Scientist: The surface our antibody Fv covers is a patch of helices and an adjoining loop on an O-methyltransferase domain protein from Leptospira, whose sequence here may be a single domain.

The target is: MFFLDADKESYPNYYPLILKLLKPGGLLIADNVLWGGSVSDPSHQEPSTIGIRKFNELVYNDPLVDVSLVPIADGVSLVRKR

The starting design is: VH: DVKLVESGGGLVKPGGSLKLSCAASGFTSNDGYESWVRQTPEKRLEWVAIIKYDESQKYYSDSVKGRFTISRDNAKNTLYLQMSSLKSEDTAMYYCTRWTTDPETGELVNYWGQGTSVTVSS VL: DIQMTQSPASLSASVGETVTITCRASGNIYEKVAWYQQKQGKSPQLLVYNADTLLDGVPSRFSGSGSGTQYSLKINSLQPEDFGSYYCQHFDLRHNTFGGGTKLEIK

Numbering runs sequentially along each chain. How do the two fit together?

Colleague: Every structure and binding outcome we discuss comes from a prediction model, not from measurement. The target's loop presents Pro63 and Leu64 to hydrophobic side chains from VH and VL. VL also reaches the helices, meeting target Pro12, Pro16, Lys20, Lys54, Leu58 and Asn61.

Scientist: The first mutant combines VH p.Lys52Glu in CDR-H2 with VL p.His95Glu in CDR-L3. The lysine has no steady partner, and the histidine grazes target Glu57 and Asn61. Would it bind less well than the starting design?

Colleague: Yes, less well, by prediction, so we keep the start. No reliable bound arrangement emerges. A carboxylate near target Glu57 might be repelled, but either replacement could be responsible.

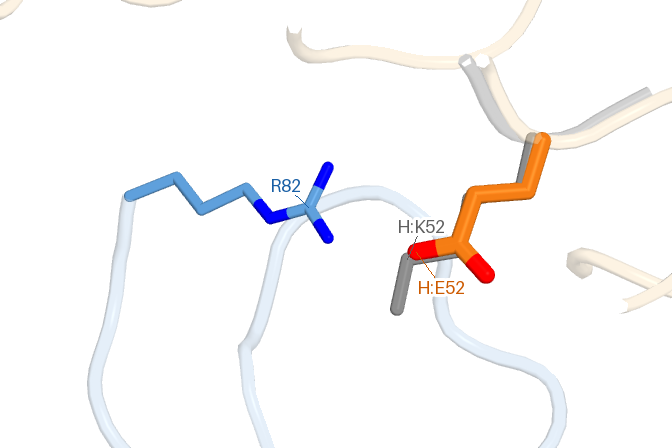
VH p.Lys52Glu is overlaid on the earlier pose near target Arg82, with the old side chain gray, the new one orange and target residues blue. Throughout, dashed lines are the polar contacts of just the one model drawn; only those that persist from model to model count as bonds in the text.

Scientist: VL Asn28 in CDR-L1 brushes target Asn13, and VL Asn50 in CDR-L2 brushes target Lys20 and Leu64. Will the target be bound less tightly after VL p.Asn28Ser and p.Asn50Ser?

Colleague: No, about equally tightly in the model, so the start stays. Ser28 has no lasting contact, while Ser50 keeps the faint ones. VL Lys32 trades its salt bridge with target Asp62 for a hydrogen bond to the target's Leu58 backbone. Both asparagines seem peripheral.

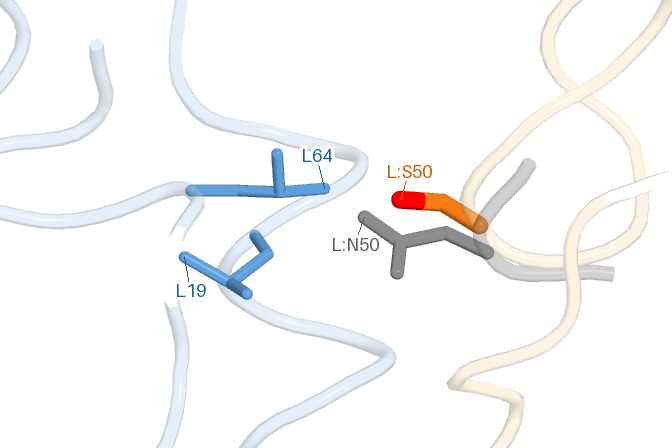
VL p.Asn50Ser is shown with target Leu19 and Leu64.

Scientist: VL Tyr30 in CDR-L1 lies against target Pro12, Lys54 and Leu58. VL Leu93 in CDR-L3 touches target Asn61 and Pro63, with a backbone-to-backbone hydrogen bond to Asn61. What do VL p.Tyr30Val and p.Leu93Phe do to the strength of the complex?

Colleague: They are predicted to weaken it, and are dropped. The new contacts are uncertain. Valine may be too short to span the helices, or phenylalanine too bulky beside the loop.

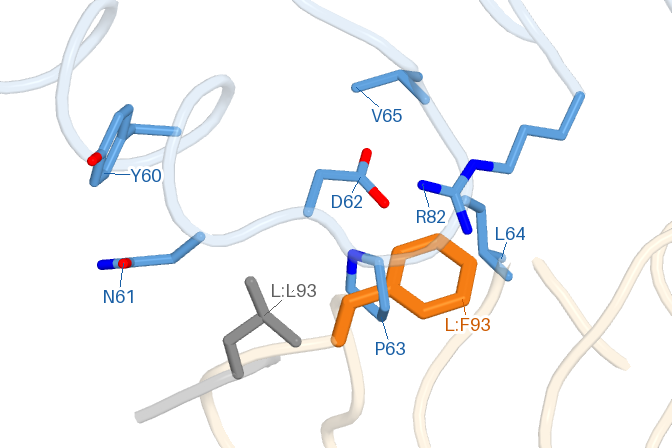
VL p.Leu93Phe is overlaid on the earlier pose beside target Asn61, Asp62 and Pro63.

Scientist: Take VH p.Gln57Val in CDR-H2 with VL p.Lys32Tyr in CDR-L1. The glutamine just reaches target Tyr60, and the lysine forms a salt bridge with target Asp62. Would this mutant bind less well than the running best?

Colleague: Yes, predicted binding is weaker, so we discard it. The model cannot place it reliably. Tyrosine cannot supply the charge that pairs with Asp62, a plausible cost, though the valine may contribute.

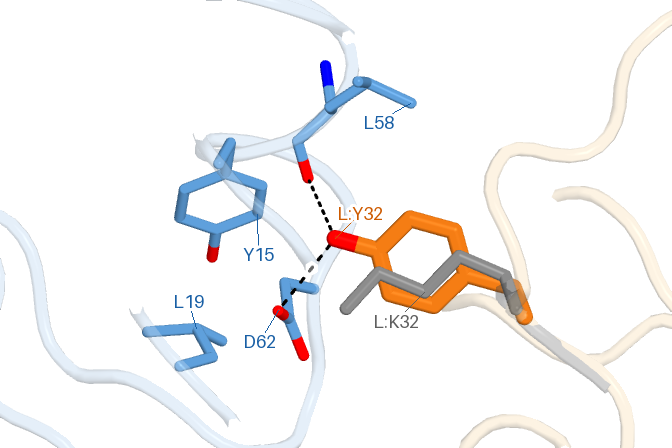
VL p.Lys32Tyr appears among target Tyr15, Leu19, Leu58 and Asp62.

Scientist: VL Tyr49, a framework residue, rests on target Leu64. Will the target be bound less tightly after VL p.Tyr49Asn?

Colleague: No, it is expected to be held about as tightly, and the running best stands. The ring may be dispensable, although without a dependable pose the contacts cannot explain why.

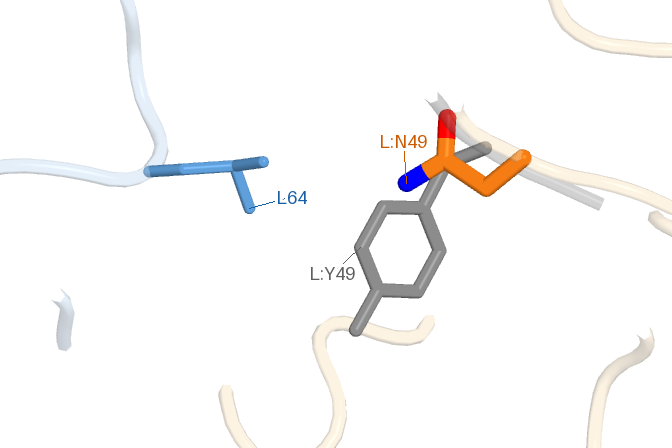
VL p.Tyr49Asn is shown beside target Leu64.

Scientist: Back to VL Leu93, against target Asn61 and Pro63. What does VL p.Leu93Tyr alone do to the complex?

Colleague: It weakens the modelled complex, so leucine stays. No clear pose results. Both mutants with a ring here fare worse, which suggests that extra bulk disturbs the close backbone pairing with Asn61.

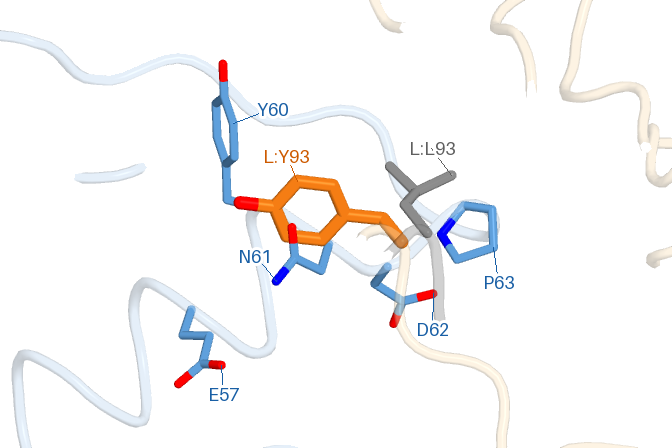
VL p.Leu93Tyr is overlaid on the earlier pose near target Tyr60, Asn61 and Pro63.

Scientist: VH Leu108 in CDR-H3 leans on target Leu64. Would the VH p.Leu108Pro mutant bind less well than the running best?

Colleague: Yes, less well in the prediction, and it is set aside. Its placement is unresolved. Proline has less reach and restricts the backbone, so it may spoil both the hydrophobic contact and the shape of CDR-H3.

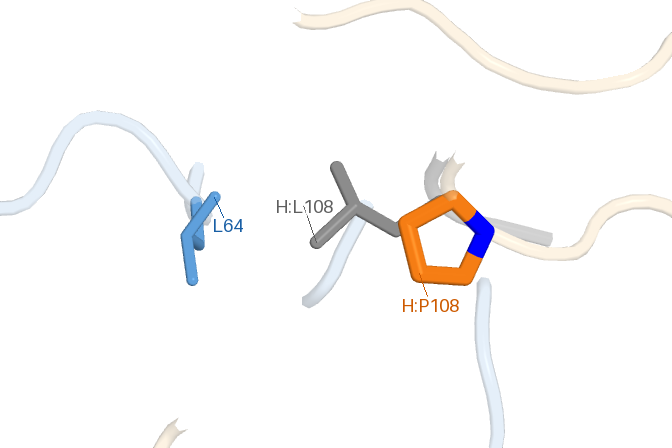
VH p.Leu108Pro is overlaid on the earlier pose next to target Leu64.

Scientist: VL Asp92 in CDR-L3 sits against target Asn61. Will the target be bound less tightly after VL p.Asp92Asn?

Colleague: No, far more tightly, as computed, and this becomes the running best. Asn92 touches the same residue, so contacts alone don't explain the gain. Perhaps a neutral amide is easier to bury than a carboxylate, especially with the target's acidic Glu57 and Asp62 in the area.

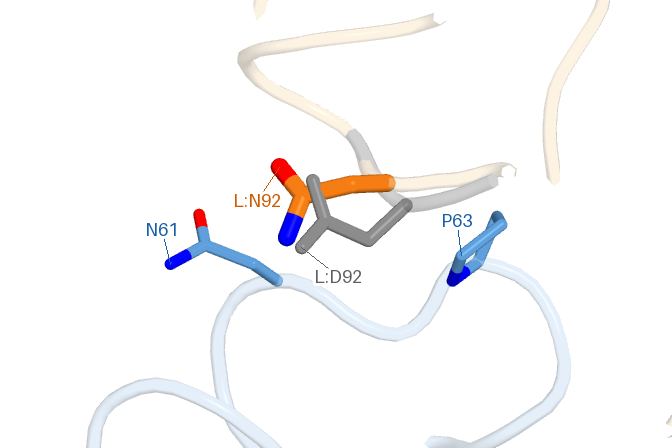
VL p.Asp92Asn is shown with target Asn61 and Pro63.

Scientist: VL Tyr30 spans target Pro12, Lys54 and Leu58, and VL Asn92 now meets target Asn61. What do VL p.Tyr30His and p.Asn92Asp do to the strength of the complex?

Colleague: They weaken it greatly in the model, so neither is kept. There is no trustworthy pose. Undoing the previous gain probably accounts for much of this, leaving histidine's own effect unknown.

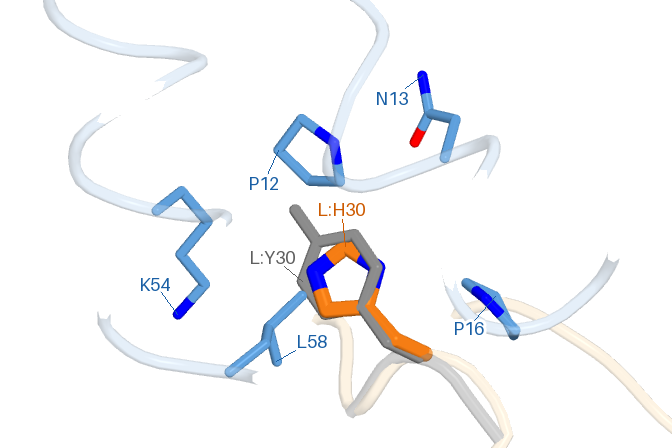
VL p.Tyr30His is overlaid on the earlier pose among target Pro12, Pro16, Lys54 and Leu58.

Scientist: In the running best, VL Phe91 in CDR-L3 covers target Pro63 and Leu64. Would the VL p.Phe91His mutant bind less well?

Colleague: Yes, its computed binding is weaker, and we leave it. His91 keeps Leu64 but loses Pro63, and VL Asn92 comes away from target Asn61. A polar ring probably suits this nonpolar patch less.

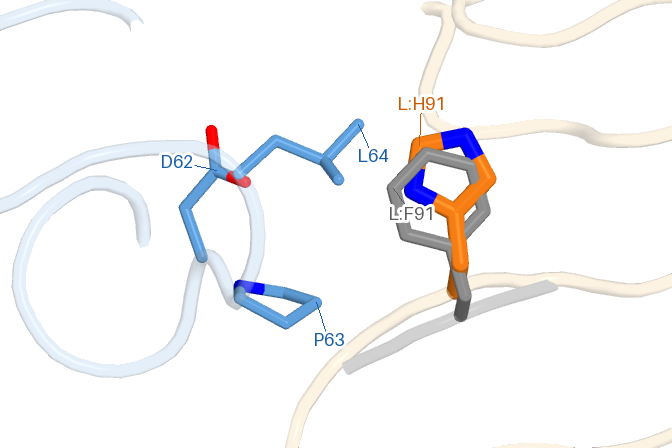
VL p.Phe91His appears beside target Asp62, Pro63 and Leu64.

Scientist: In CDR-H2, VH Tyr53 has no steady target contact, and VH Gln57 only skims target Tyr60. Will the target be bound less tightly after VH p.Tyr53Trp and p.Gln57Arg?

Colleague: No, more tightly by prediction, and both join the running best. Arg57 lies along Tyr60 and hydrogen-bonds to its backbone, while Trp53 finds no steady partner. Meanwhile target Asn61 loses its packing with VL Asn92 and a hydrogen bond from VL Arg94. Arginine's longer reach is the likelier explanation, but the replacements aren't separated.

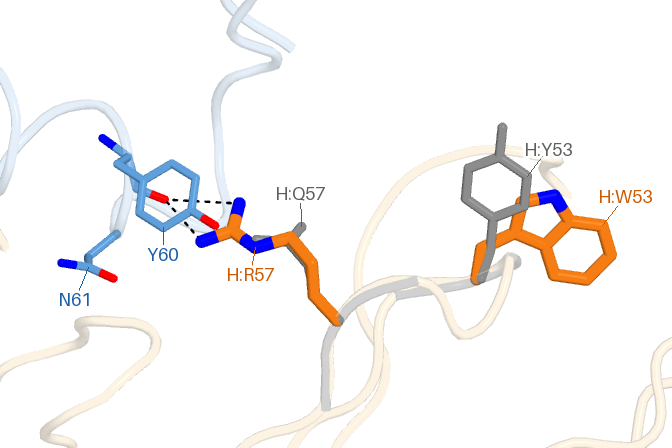
VH p.Gln57Arg and p.Tyr53Trp are shown with target Tyr60 and Asn61.

Scientist: VL Glu31 in CDR-L1 touches target Pro16 and forms a salt bridge with target Lys20, while VL Asn50 grazes target Leu64. What do VL p.Glu31Leu and p.Asn50Gln do to the complex?

Colleague: They are expected to weaken it, so both are dropped. Leu31 keeps Pro16 but loses the salt bridge. Gln50 contacts Lys20 and gains a backbone hydrogen bond with it, apparently too little compensation. VH Lys52 also comes close to target Arg82, possibly adding repulsion.

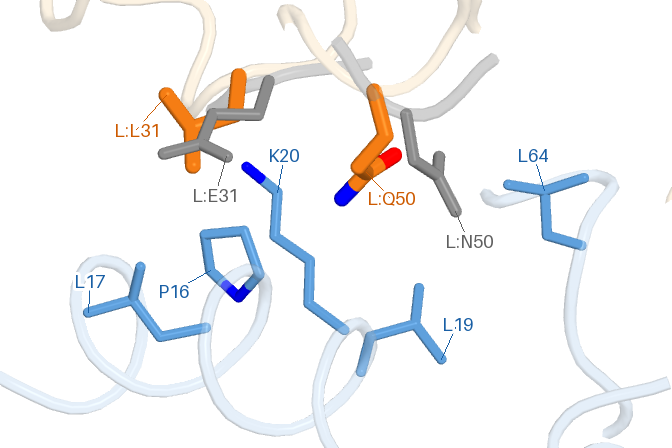
VL p.Glu31Leu and p.Asn50Gln appear with target Pro16, Lys20 and Leu64.

Scientist: Now pair VH p.Tyr33Leu in CDR-H1 with VL p.Glu31Gln. The tyrosine rests on target Pro63, and the glutamate still meets target Pro16 and Lys20. Would this mutant bind less well than the running best?

Colleague: Yes, far less well in the model, and it goes no further. Leu33 still touches Pro63. Gln31 loses Pro16 and offers Lys20 only a hydrogen bond. Both mutants that remove this charge suffer, which points to the salt bridge, though losing the VH ring may matter too.

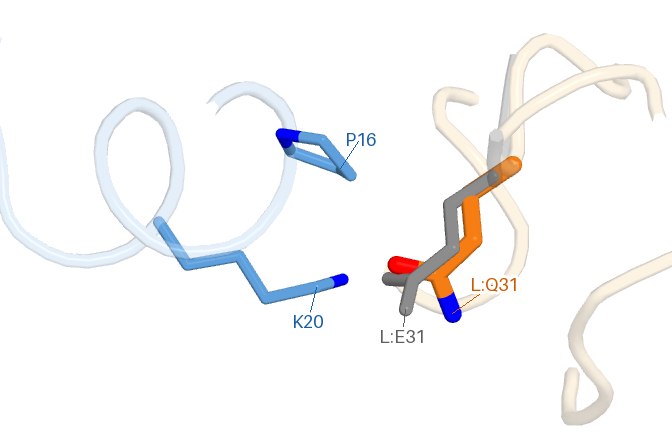
VL p.Glu31Gln is shown beside target Pro16 and Lys20.

Scientist: VL Tyr49 contacts target Leu64, and VL Phe91 contacts target Pro63 and Leu64. Will the target be bound less tightly after VL p.Tyr49Arg and p.Phe91Leu?

Colleague: No, the prediction is tighter binding, and both are carried forward. Arg49 still lies against Leu64, Leu91 keeps Pro63, and VH Trp99 in CDR-H3 gains a backbone hydrogen bond with target Arg82. Given the histidine result, VL position 91 may need nonpolar character more than a ring, but neither replacement can take sole credit.

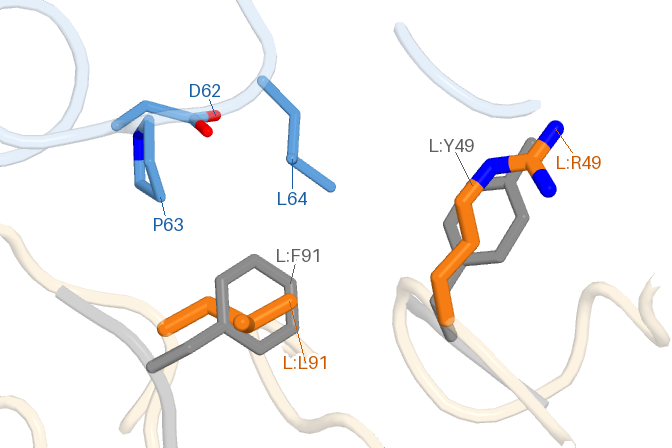
VL p.Phe91Leu and p.Tyr49Arg appear around target Asp62, Pro63 and Leu64.

Scientist: VL Tyr30 now covers target Pro12, Pro16, Lys54 and Leu58. VL Arg94 in CDR-L3 touches and again hydrogen-bonds to target Asn61. What do VL p.Tyr30Glu and p.Arg94Leu do to the strength of the complex?

Colleague: They sharply weaken the predicted complex, and are discarded. Glu30 retains only Pro12 and Leu58, and Leu94 touches Asn61 without the hydrogen bond. Either loss could matter, as could placing a charge on a largely nonpolar surface.

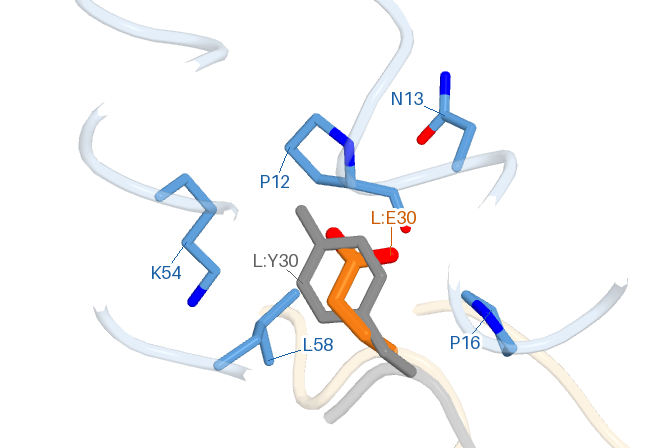
VL p.Tyr30Glu is shown among target Pro12, Pro16, Lys54 and Leu58.

Scientist: VH Tyr59 in CDR-H2 brushes target Tyr60, and VH Leu108 now meets target Leu64 and Arg82. Would a mutant with VH p.Tyr59Leu and p.Leu108Ile bind less well?

Colleague: No, about as well, as modelled, so the running best is unchanged. Leu59 has no steady contact, and Ile108 keeps both partners. Isoleucine seems to preserve the hydrophobic reach that proline would lack.

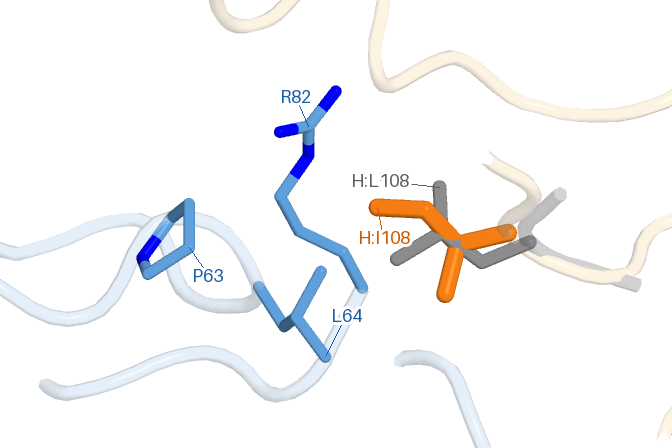
VH p.Leu108Ile appears with target Pro63, Leu64 and Arg82.

Scientist: VH Arg57 lies along target Tyr60, hydrogen-bonding to its backbone and to target Asn61. VL Asn50 just reaches target Leu64. Will the target be bound less tightly after VH p.Arg57Ser and VL p.Asn50Asp?

Colleague: Yes, less tightly by prediction, so neither stays. Ser57 loses those contacts, Asp50 still grazes Leu64, and VL Leu91 slips off target Pro63. Serine is probably too short, although the added negative charge may share the blame.

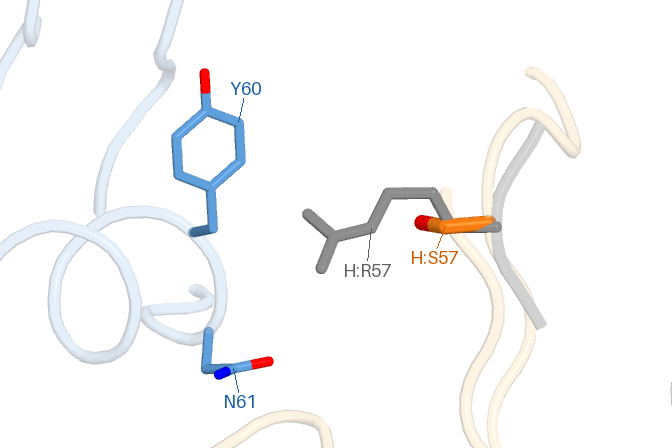
VH p.Arg57Ser is shown with target Tyr60 and Asn61.

Scientist: Which design comes out best overall?

Colleague: The one carrying VH p.Tyr53Trp and p.Gln57Arg with VL p.Tyr49Arg, p.Phe91Leu and p.Asp92Asn. It is predicted to bind far better than the start, with moderate confidence in its interface.

Its sequence is: VH: DVKLVESGGGLVKPGGSLKLSCAASGFTSNDGYESWVRQTPEKRLEWVAIIKWDESRKYYSDSVKGRFTISRDNAKNTLYLQMSSLKSEDTAMYYCTRWTTDPETGELVNYWGQGTSVTVSS VL: DIQMTQSPASLSASVGETVTITCRASGNIYEKVAWYQQKQGKSPQLLVRNADTLLDGVPSRFSGSGSGTQYSLKINSLQPEDFGSYYCQHLNLRHNTFGGGTKLEIK

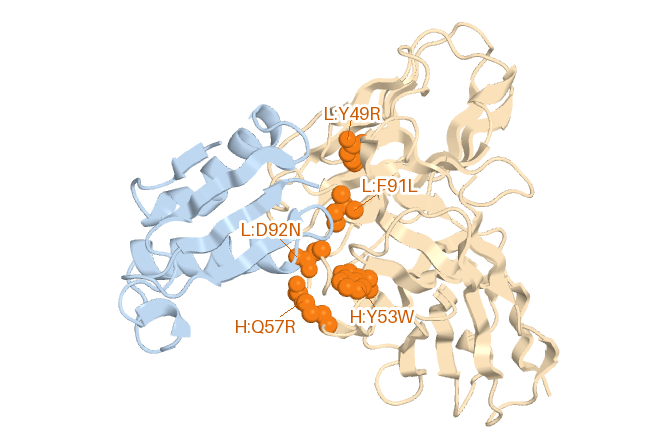
The whole final complex shows the target in pale blue, the binder in pale orange and side chains that differ from the start as orange spheres.

Scientist: So what does this target want from a binder?

Colleague: The predictions favor nonpolar cover over target Pro63 and Leu64, from VH Tyr33, VH Trp99, leucine or isoleucine at VH 108, and leucines at VL 91 and 93. VL 49 is more tolerant. Across the helices they favor the broad ring of VL Tyr30, and beside target Asn61 a neutral amide at VL 92, the clearest single gain.

Around that core, they favor complementary charges: VL Glu31 and Asp52 with target Lys20, VL Lys32 with target Asp62, and VH Asp31 with target Arg82. Long hydrogen-bond donors appear useful too, with VH Arg57 reaching target Tyr60 and Asn61, and VL Arg94 also meeting Asn61.

They disfavor aspartate at VL 92, histidine at VL 91, a bulky ring at VL 93 and proline at VH 108. Removing salt bridges or shortening VL Tyr30 or VH Arg57 also looks costly, though that evidence comes only from paired replacements.